How can a nanobody grip a surface that mixes greasy rings, charged side chains and exposed backbone? That is the problem posed by this ABM domain-containing protein from Bacteroidota, whose site spans helices, strands and loops.

Target: MVIEYIRYQVELSGREAFLAAYTQAAAQLDASPYCLTYQLSECLEEAGQFILRIEWTSAGEHLDGFRKSDLFPAFFAHVKGFFTSIQEMRHYQFIPLHGKKEPAA

Starting nanobody: QVQLQESGGGLVQPGGSLRLSCAASGSISSFFAMGWYRQAPGKQRELVAAILSSDLIHYADSVKGRFTISRDNAKNTVYLQMNSLKPEDTAVYYCTARRRNSRFEYWGQGTQVTVSS

Predicted complex (target, then binder):
């Protein structure tokens, strides 16, 4: 399992279009057997800055399984208008240091 | 401070080819994104092609299949190979570059490409 982080800086005038684009692109992530989870978050300190977190089964399956599949052109077609808004895109090895607490009632 | 210098523009007949080069004054391996924009007279500037440090590439629909972006980190140079040129490709072409986690884009001065009989 590998984690991909994609950080975007989106002009505020494009915020709704960005969210709509990723809402549509999520269908291709849902369809991929190599995408385990995805989460989109917006920075509280700076509006328009987003981070997309994607868990892939492996880096190779992301790069060779998803990026070379027919799903990728369909995914990319939704979000290509924000290609130049990408500020960082990296893969991280999962380090098994994690915890989860049960929410109060 | 990075300076970008374009070269390789010129006059070419329809169907011809040109290769644009963009030389950077520093290492291009430090850039997250590099690309080419173009602007024709009386039109808005448009993205032509871009390449990320991960080698992910985007092309405008109007140039896909005819243009190829590439980079040579050893020469600190980004290229745009333009094949099957059409009169509508006539524009000033600008090289751009952007570092990770930066809103600032570096822009070259531009190189003229003219496609005409």
């Amino acid at each position: 399992m590998v984690i991909e982080y994609i950080r975007y800086q989106v002009e505020l005038s494009g915020r709704e279009a960005f969210l709509a684009a990723y809402t549509q692109a999520a269908a291709q992530l849902d369809a991929s057997p190599y995408c385990l989870t995805y989460q989109l978050s917006e920075c509280l300190e700076e509006a328009g800055q987003f981070i997309l977190r994607i868990e892939w089964t492996s880096a190779g399956e992301h790069l060779d399984g998803f990026r070379k599949s027919d799903l990728f052109p369909a995914f990319f077609a939704h979000v290509k208008g924000f290609f130049t808004s990408i500020q960082e895109m990296r893969h991280y090895q999962f380090i098994p240091l994690h915890g989860k607490k049960e929410p109060a009632a | 401070q990075v300076q970008l210098q374009e070269s390789g523009g010129g006059l070419v007949q329809p169907g011809g080819s040109l290769r644009l080069s963009c030389a950077a004054s520093g290492s291009i391996s430090s850039f997250f994104a590099m690309g080419w924009y173009r602007q024709a007279p009386g039109k808005q500037r448009e993205l032509v092609a871009a390449i990320l440090s991960s080698d992910l590439i985007h092309y405008a629909d109007s140039v896909k299949g005819r243009f190829t972006i590439s980079r040579d980190n050893a020469k600190n140079t980004v290229y745009l190979q333009m094949n099957s040129l059409k009169p509508e490709d006539t524009a000033v072409y600008y090289c751009t570059a952007r570092r990770r986690n930066s809103r600032f884009e570096y822009w070259g001065q531009g190189t003229q490409v003219t496609v005409s009989s």

Every structure here is computed, and every verdict on binding is drawn from those models rather than from measurement. Numbering runs sequentially along each chain, not by an antibody scheme. Substitutions are always in the nanobody, and each mutant is made from and compared with the reference, the best design so far.

## Mutant 1: position 101

Q: After Asn101Gln, is the nanobody predicted to bind more or less avidly?

A: Less avidly, it seems. Asn101, in CDR3, hydrogen-bonds to target Arg7 and pairs backbone to backbone with target Gln87. With glutamine, the model cannot place the nanobody reliably. The longer amide may fit poorly here.

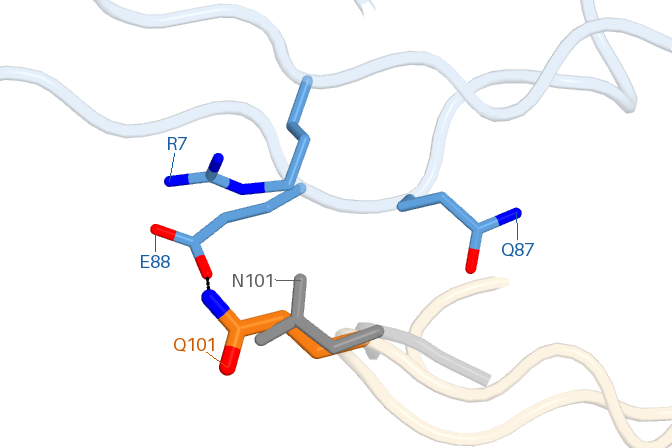
Asn101Gln beside target Arg7, Gln87 and Glu88, with the old side chain gray, the new one orange and target residues blue. These views use one predicted model apiece and draw its polar contacts as dashes; the text follows the consensus of the predictions, so the two can differ.

## Mutant 2: position 56

Q: Is predicted binding better after Leu56Trp, or not?

A: It is worse. Leu56, in CDR2, nestles among target Arg67, Phe72, Phe83 and Met89. Tryptophan leaves the binding geometry uncertain, perhaps because it overfills this largely hydrophobic spot.

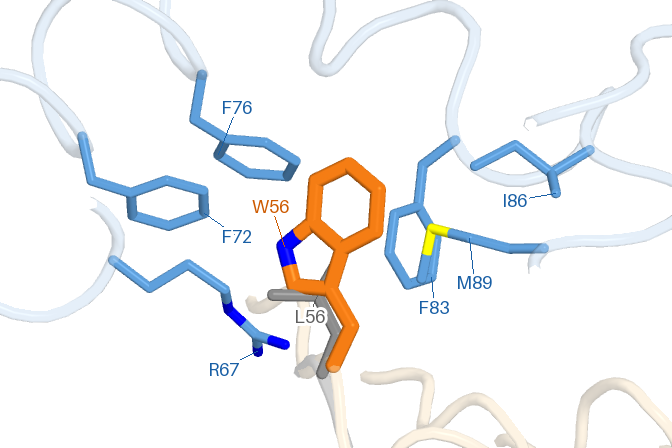
Leu56Trp among target Arg67, Phe72, Phe76, Phe83, Ile86 and Met89.

## Mutant 3: positions 58 and 101

Q: What do His58Phe and Asn101Leu together do to computed affinity?

A: They raise it greatly. In CDR2, Phe58 keeps histidine's contacts with target Lys80 and Phe83 but loses Phe76. Leu101 gives up the bond to target Arg7, retains the backbone pairing and lies against target Gln87 and Glu88. Nanobody Leu52 also reaches target Ile86. Added nonpolar contact may help, though neither substitution can be credited alone. Both enter the reference.

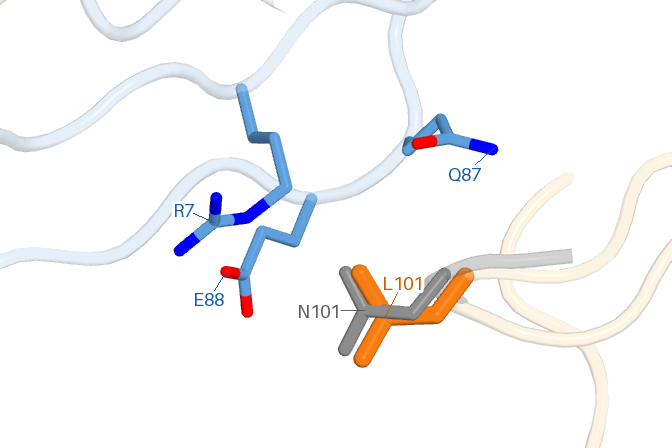
Asn101Leu beside target Arg7, Gln87 and Glu88.

## Mutant 4: position 98

Q: Is Arg98Leu expected to increase affinity?

A: No, a large decrease is expected. Arg98, in CDR3, hydrogen-bonds to the backbone of target Thr84 and Ile86. Leucine's side chain cannot make such bonds, and no dependable arrangement emerges, suggesting that arginine anchors the loop.

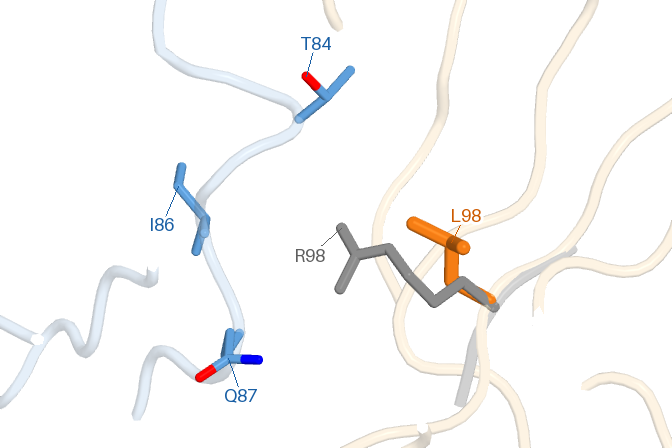
Arg98Leu laid onto the reference pose, near target Thr84, Ile86 and Gln87.

## Mutant 5: position 32

Q: After Phe32Val, is modelled binding more or less avid?

A: Much less avid. Phe32, in CDR1, rests across target Ile86, Gln87 and Glu88. The valine mutant has no trustworthy placement; its short, branched side chain probably cannot cover that stretch.

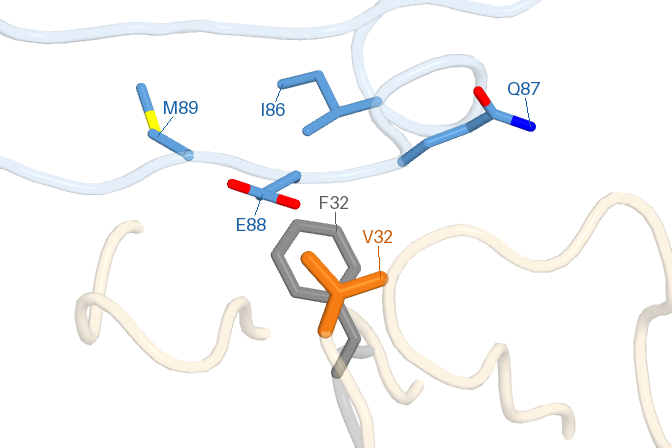
Phe32Val beside target Ile86, Gln87, Glu88 and Met89.

## Mutant 6: position 32

Q: Is predicted binding better after Phe32Glu?

A: No, it is worse. Glutamate still touches target Gln87 and Glu88 and adds a salt bridge to target Arg90. However, it loses target Ile86, and nanobody Leu101 stops leaning on Gln87. The charge pair apparently cannot replace the ring.

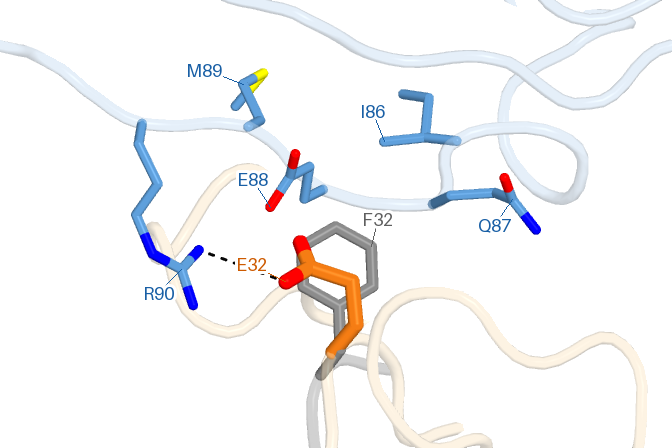
Phe32Glu beside target Ile86, Gln87, Glu88, Met89 and Arg90.

## Mutant 7: positions 50 and 101

Q: What do Ala50Tyr and Leu101Gly do to predicted affinity?

A: They lower it sharply. Tyr50, in CDR2, adds target Thr84 to alanine's contact with Phe83. Gly101 keeps the backbone pairing but no longer covers target Gln87 and Glu88, and nanobody Arg100 loses its salt bridge to Glu88. A looser CDR3 or crowding by tyrosine could be responsible.

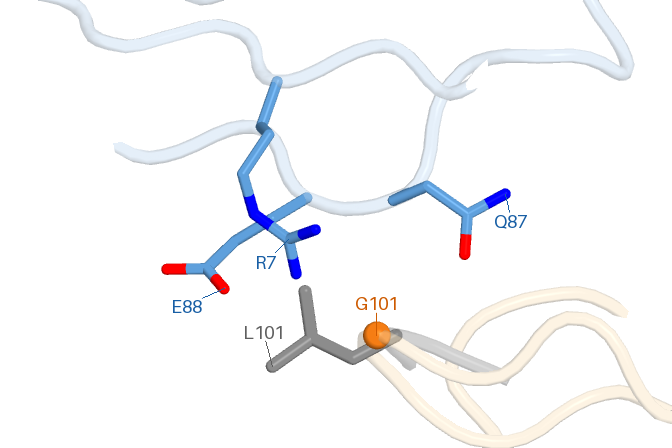
Leu101Gly beside target Arg7, Gln87 and Glu88.

## Mutant 8: position 32

Q: Is Phe32Trp expected to increase affinity?

A: No, a steep drop is expected. Where phenylalanine fits against target Ile86, Gln87 and Glu88, tryptophan leaves the docking unresolved. Aromatic character alone seems insufficient, and the double ring may be too bulky.

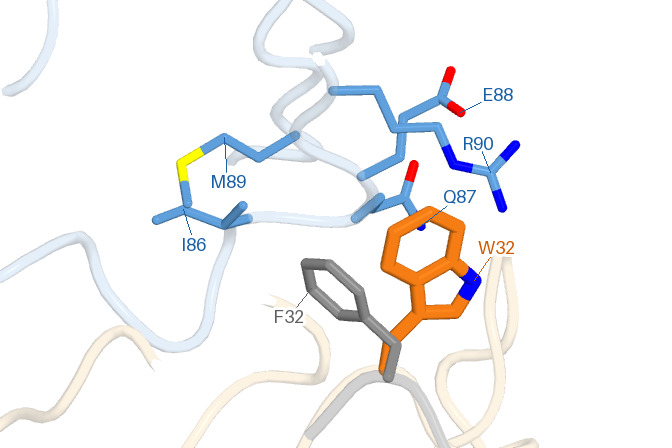
Phe32Trp laid onto the reference pose, near target Ile86, Gln87, Glu88, Met89 and Arg90.

## Mutant 9: position 58

Q: After Phe58Asn, is the nanobody predicted to bind more or less avidly?

A: More avidly. Asparagine keeps the contacts with target Lys80 and Phe83, regains Phe76 and hydrogen-bonds to the Lys80 backbone. Nanobody Tyr59 also bonds to Lys80 through its own backbone, and framework Leu47 meets target Thr84, although Leu101 loses its packing against target Gln87. A compact amide seems to suit this exposed backbone. Asn58 joins the reference.

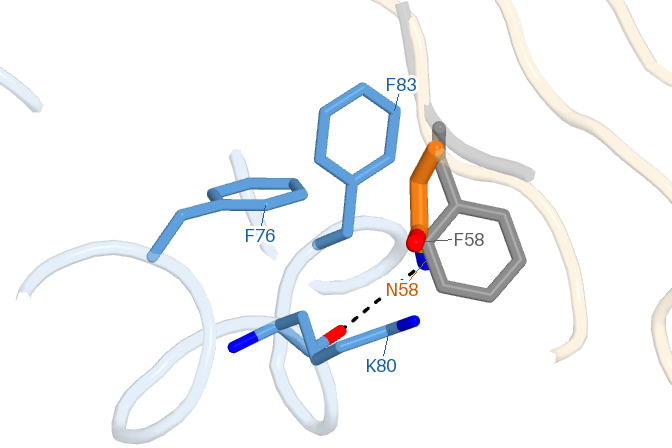
Phe58Asn beside target Phe76, Lys80 and Phe83.

## Mutant 10: position 32

Q: Is computed binding better after Phe32Leu, or not?

A: It is worse. Leucine touches the same target residues, Ile86, Gln87 and Glu88, but its neighbours shift. Nanobody Leu52 trades target Ile86 for Met89, Leu101 regains target Gln87, and Arg100 loses its packing and salt bridge with target Glu88. The flat ring may support the surrounding contacts better.

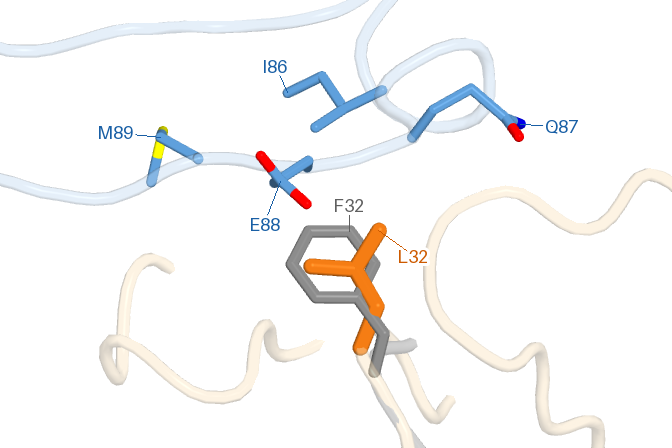
Phe32Leu beside target Ile86, Gln87, Glu88 and Met89.

## Mutant 11: positions 59 and 103

Q: What do Tyr59Arg and Arg103Asn do to modelled affinity?

A: They lower it. Position 59, in CDR2, keeps its backbone bond to target Lys80. In CDR3, Asn103 exchanges arginine's contact with target Gln9 and salt bridge with Glu46 for a hydrogen bond to target Gln87. Nanobody Leu47 also leaves target Thr84. The lost salt bridge is a plausible cause, but it is not tested separately.

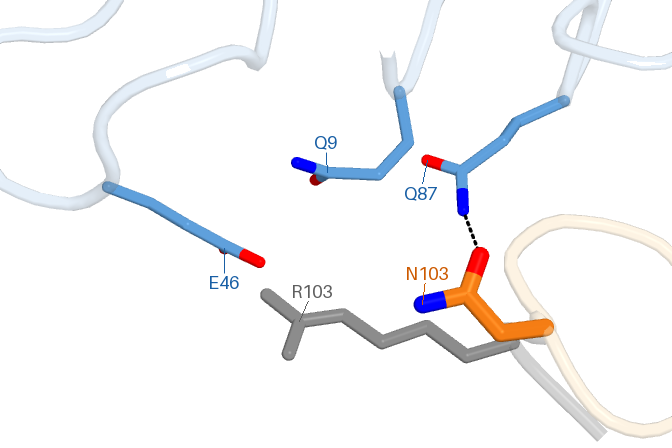
Arg103Asn near target Gln9, Glu46 and Gln87.

## Mutant 12: positions 32 and 103

Q: Are Phe32Leu and Arg103Thr expected to increase affinity?

A: No, a decrease is expected. Leu32 keeps phenylalanine's partners, while Thr103 only grazes target Gln9 and Gln87 and forfeits the bridge to target Glu46. Nanobody Leu52 and Leu56 gain target Met89 and Arg67, respectively, but Leu47 loses target Thr84 and Asn58 loses its bond to target Lys80. Since Phe32Leu alone is unfavorable, threonine's share is unclear.

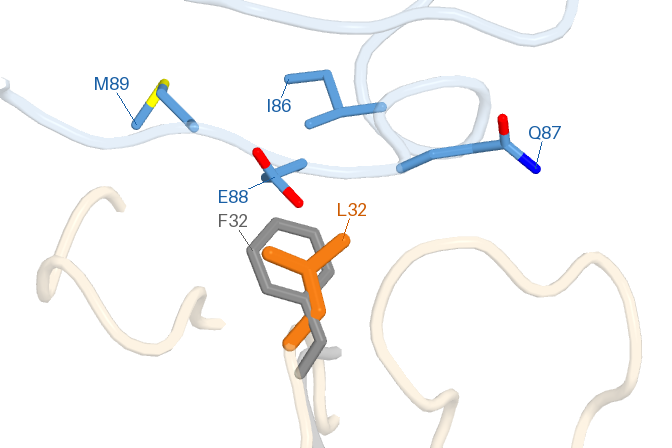
Phe32Leu, from the double mutant, beside target Ile86, Gln87, Glu88 and Met89.

## Mutant 13: positions 58 and 101

Q: After Asn58Asp and Leu101Asn, is predicted binding more or less avid?

A: Less avid. Asp58 replaces the bond to target Lys80's backbone with a salt bridge to that lysine. Asn101 adds hydrogen bonds to target Arg7 and Glu88, and nanobody Ser102 bonds to target Gln87, but nanobody Arg100 loses its bridge to Glu88. The new polar contacts may not repay the cost of shedding water; either substitution could be responsible.

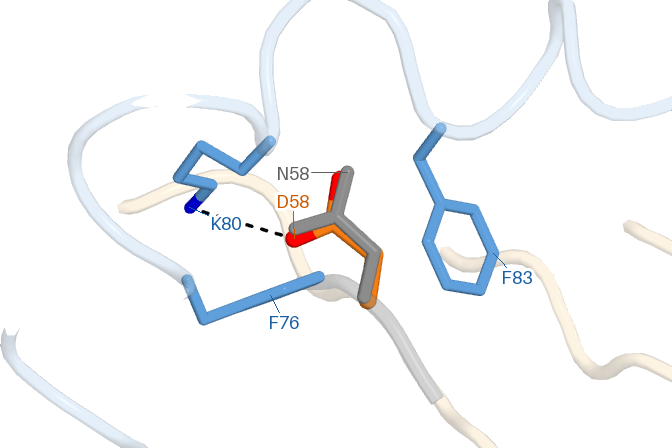
Asn58Asp beside target Phe76, Lys80 and Phe83.

## Mutant 14: position 33

Q: Is predicted binding better after Ala33Ile?

A: Better, yes. Ala33, in CDR1, makes no lasting target contact, whereas isoleucine reaches target Phe83 and Thr84. Nanobody Leu52 moves from target Ile86 to Met89. The larger hydrophobic side chain probably fills a gap, and Ile33 is carried forward.

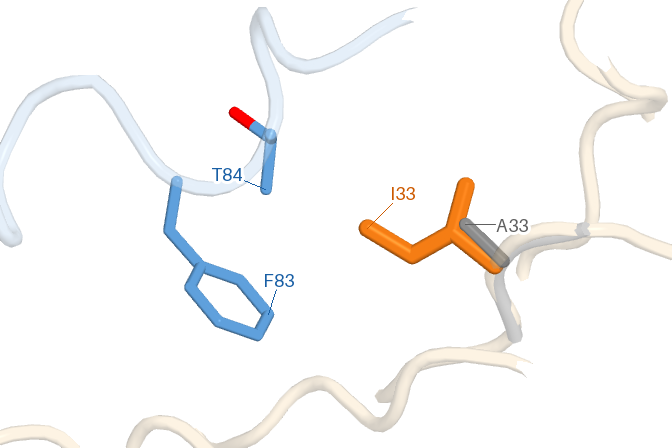
Ala33Ile beside target Phe83 and Thr84.

## Mutant 15: position 32

Q: What does Phe32Pro do to computed affinity?

A: It lowers it greatly. Of phenylalanine's three target partners, proline keeps only Gln87. Nanobody Arg100 slips away from target Glu88 and Arg90, and Tyr59 loses its bond to target Lys80. New contacts with target Ile86, Arg7 and Glu46 elsewhere do not compensate. Proline likely covers too little and may distort CDR1.

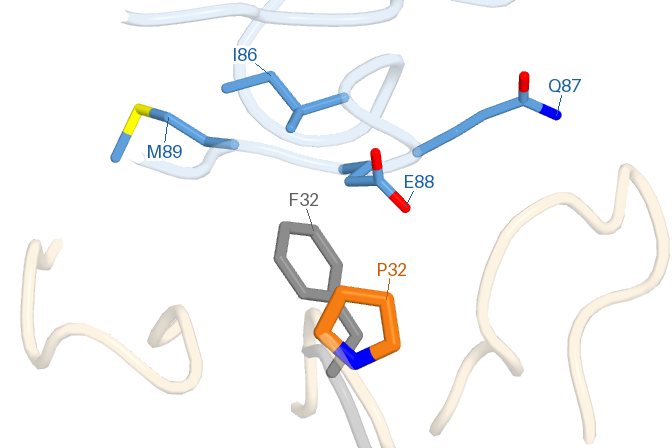
Phe32Pro beside target Ile86, Gln87, Glu88 and Met89.

## Mutant 16: position 101

Q: Is Leu101Pro expected to increase affinity?

A: No, a large decrease is expected. Proline merely brushes target Gln87, losing leucine's backbone pairing with it and the contact with target Glu88. Nanobody Arg100 also loses its bridge to Glu88. Proline has no backbone NH and restricts the chain's shape, which probably disrupts the pairing.

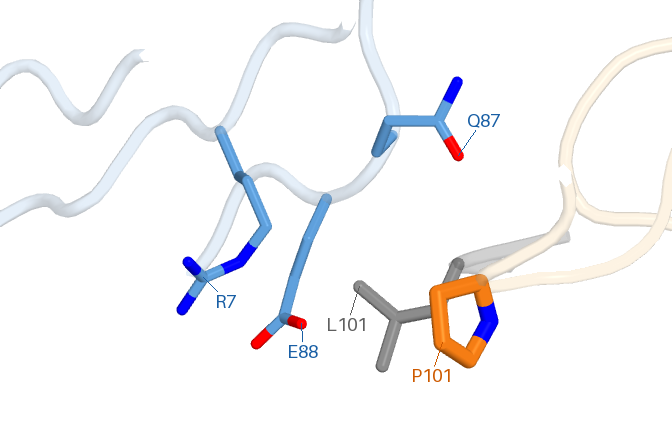
Leu101Pro beside target Arg7, Gln87 and Glu88.

## What this target wants

The best design is mutant 14, carrying Ala33Ile, His58Asn and Asn101Leu. It is predicted to bind far better than the starting nanobody, with a confidently modelled interface.

Final nanobody: QVQLQESGGGLVQPGGSLRLSCAASGSISSFFIMGWYRQAPGKQRELVAAILSSDLINYADSVKGRFTISRDNAKNTVYLQMNSLKPEDTAVYYCTARRRLSRFEYWGQGTQVTVSS

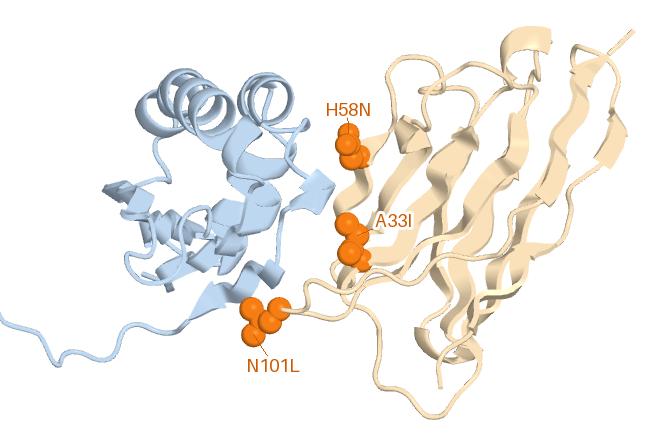
The final complex, with the target pale blue, the nanobody pale orange and side chains that differ from the start as orange spheres.

The predictions favor well-fitted hydrophobic side chains around target Phe83: isoleucine at nanobody position 33 and leucine rather than tryptophan at 56, alongside Ala50 and Leu52. Across target Ile86 to Glu88, they favor Phe32 over every replacement tried.

They also favor hydrogen bonds to the target's backbone: Asn58 to Lys80, Arg98 to Thr84 and Ile86, and the main chain of position 101 to Gln87. Leucine is the best-supported side chain at 101, though it arrives with another substitution. Nanobody Arg100 and Arg103 form salt bridges to target Glu88 and Glu46 and look worth keeping, although neither is changed alone.

The models argue against tryptophan at 32 or 56, proline at 32 or 101, glutamine at 101, leucine at 98, and trading a close fit for a new salt bridge.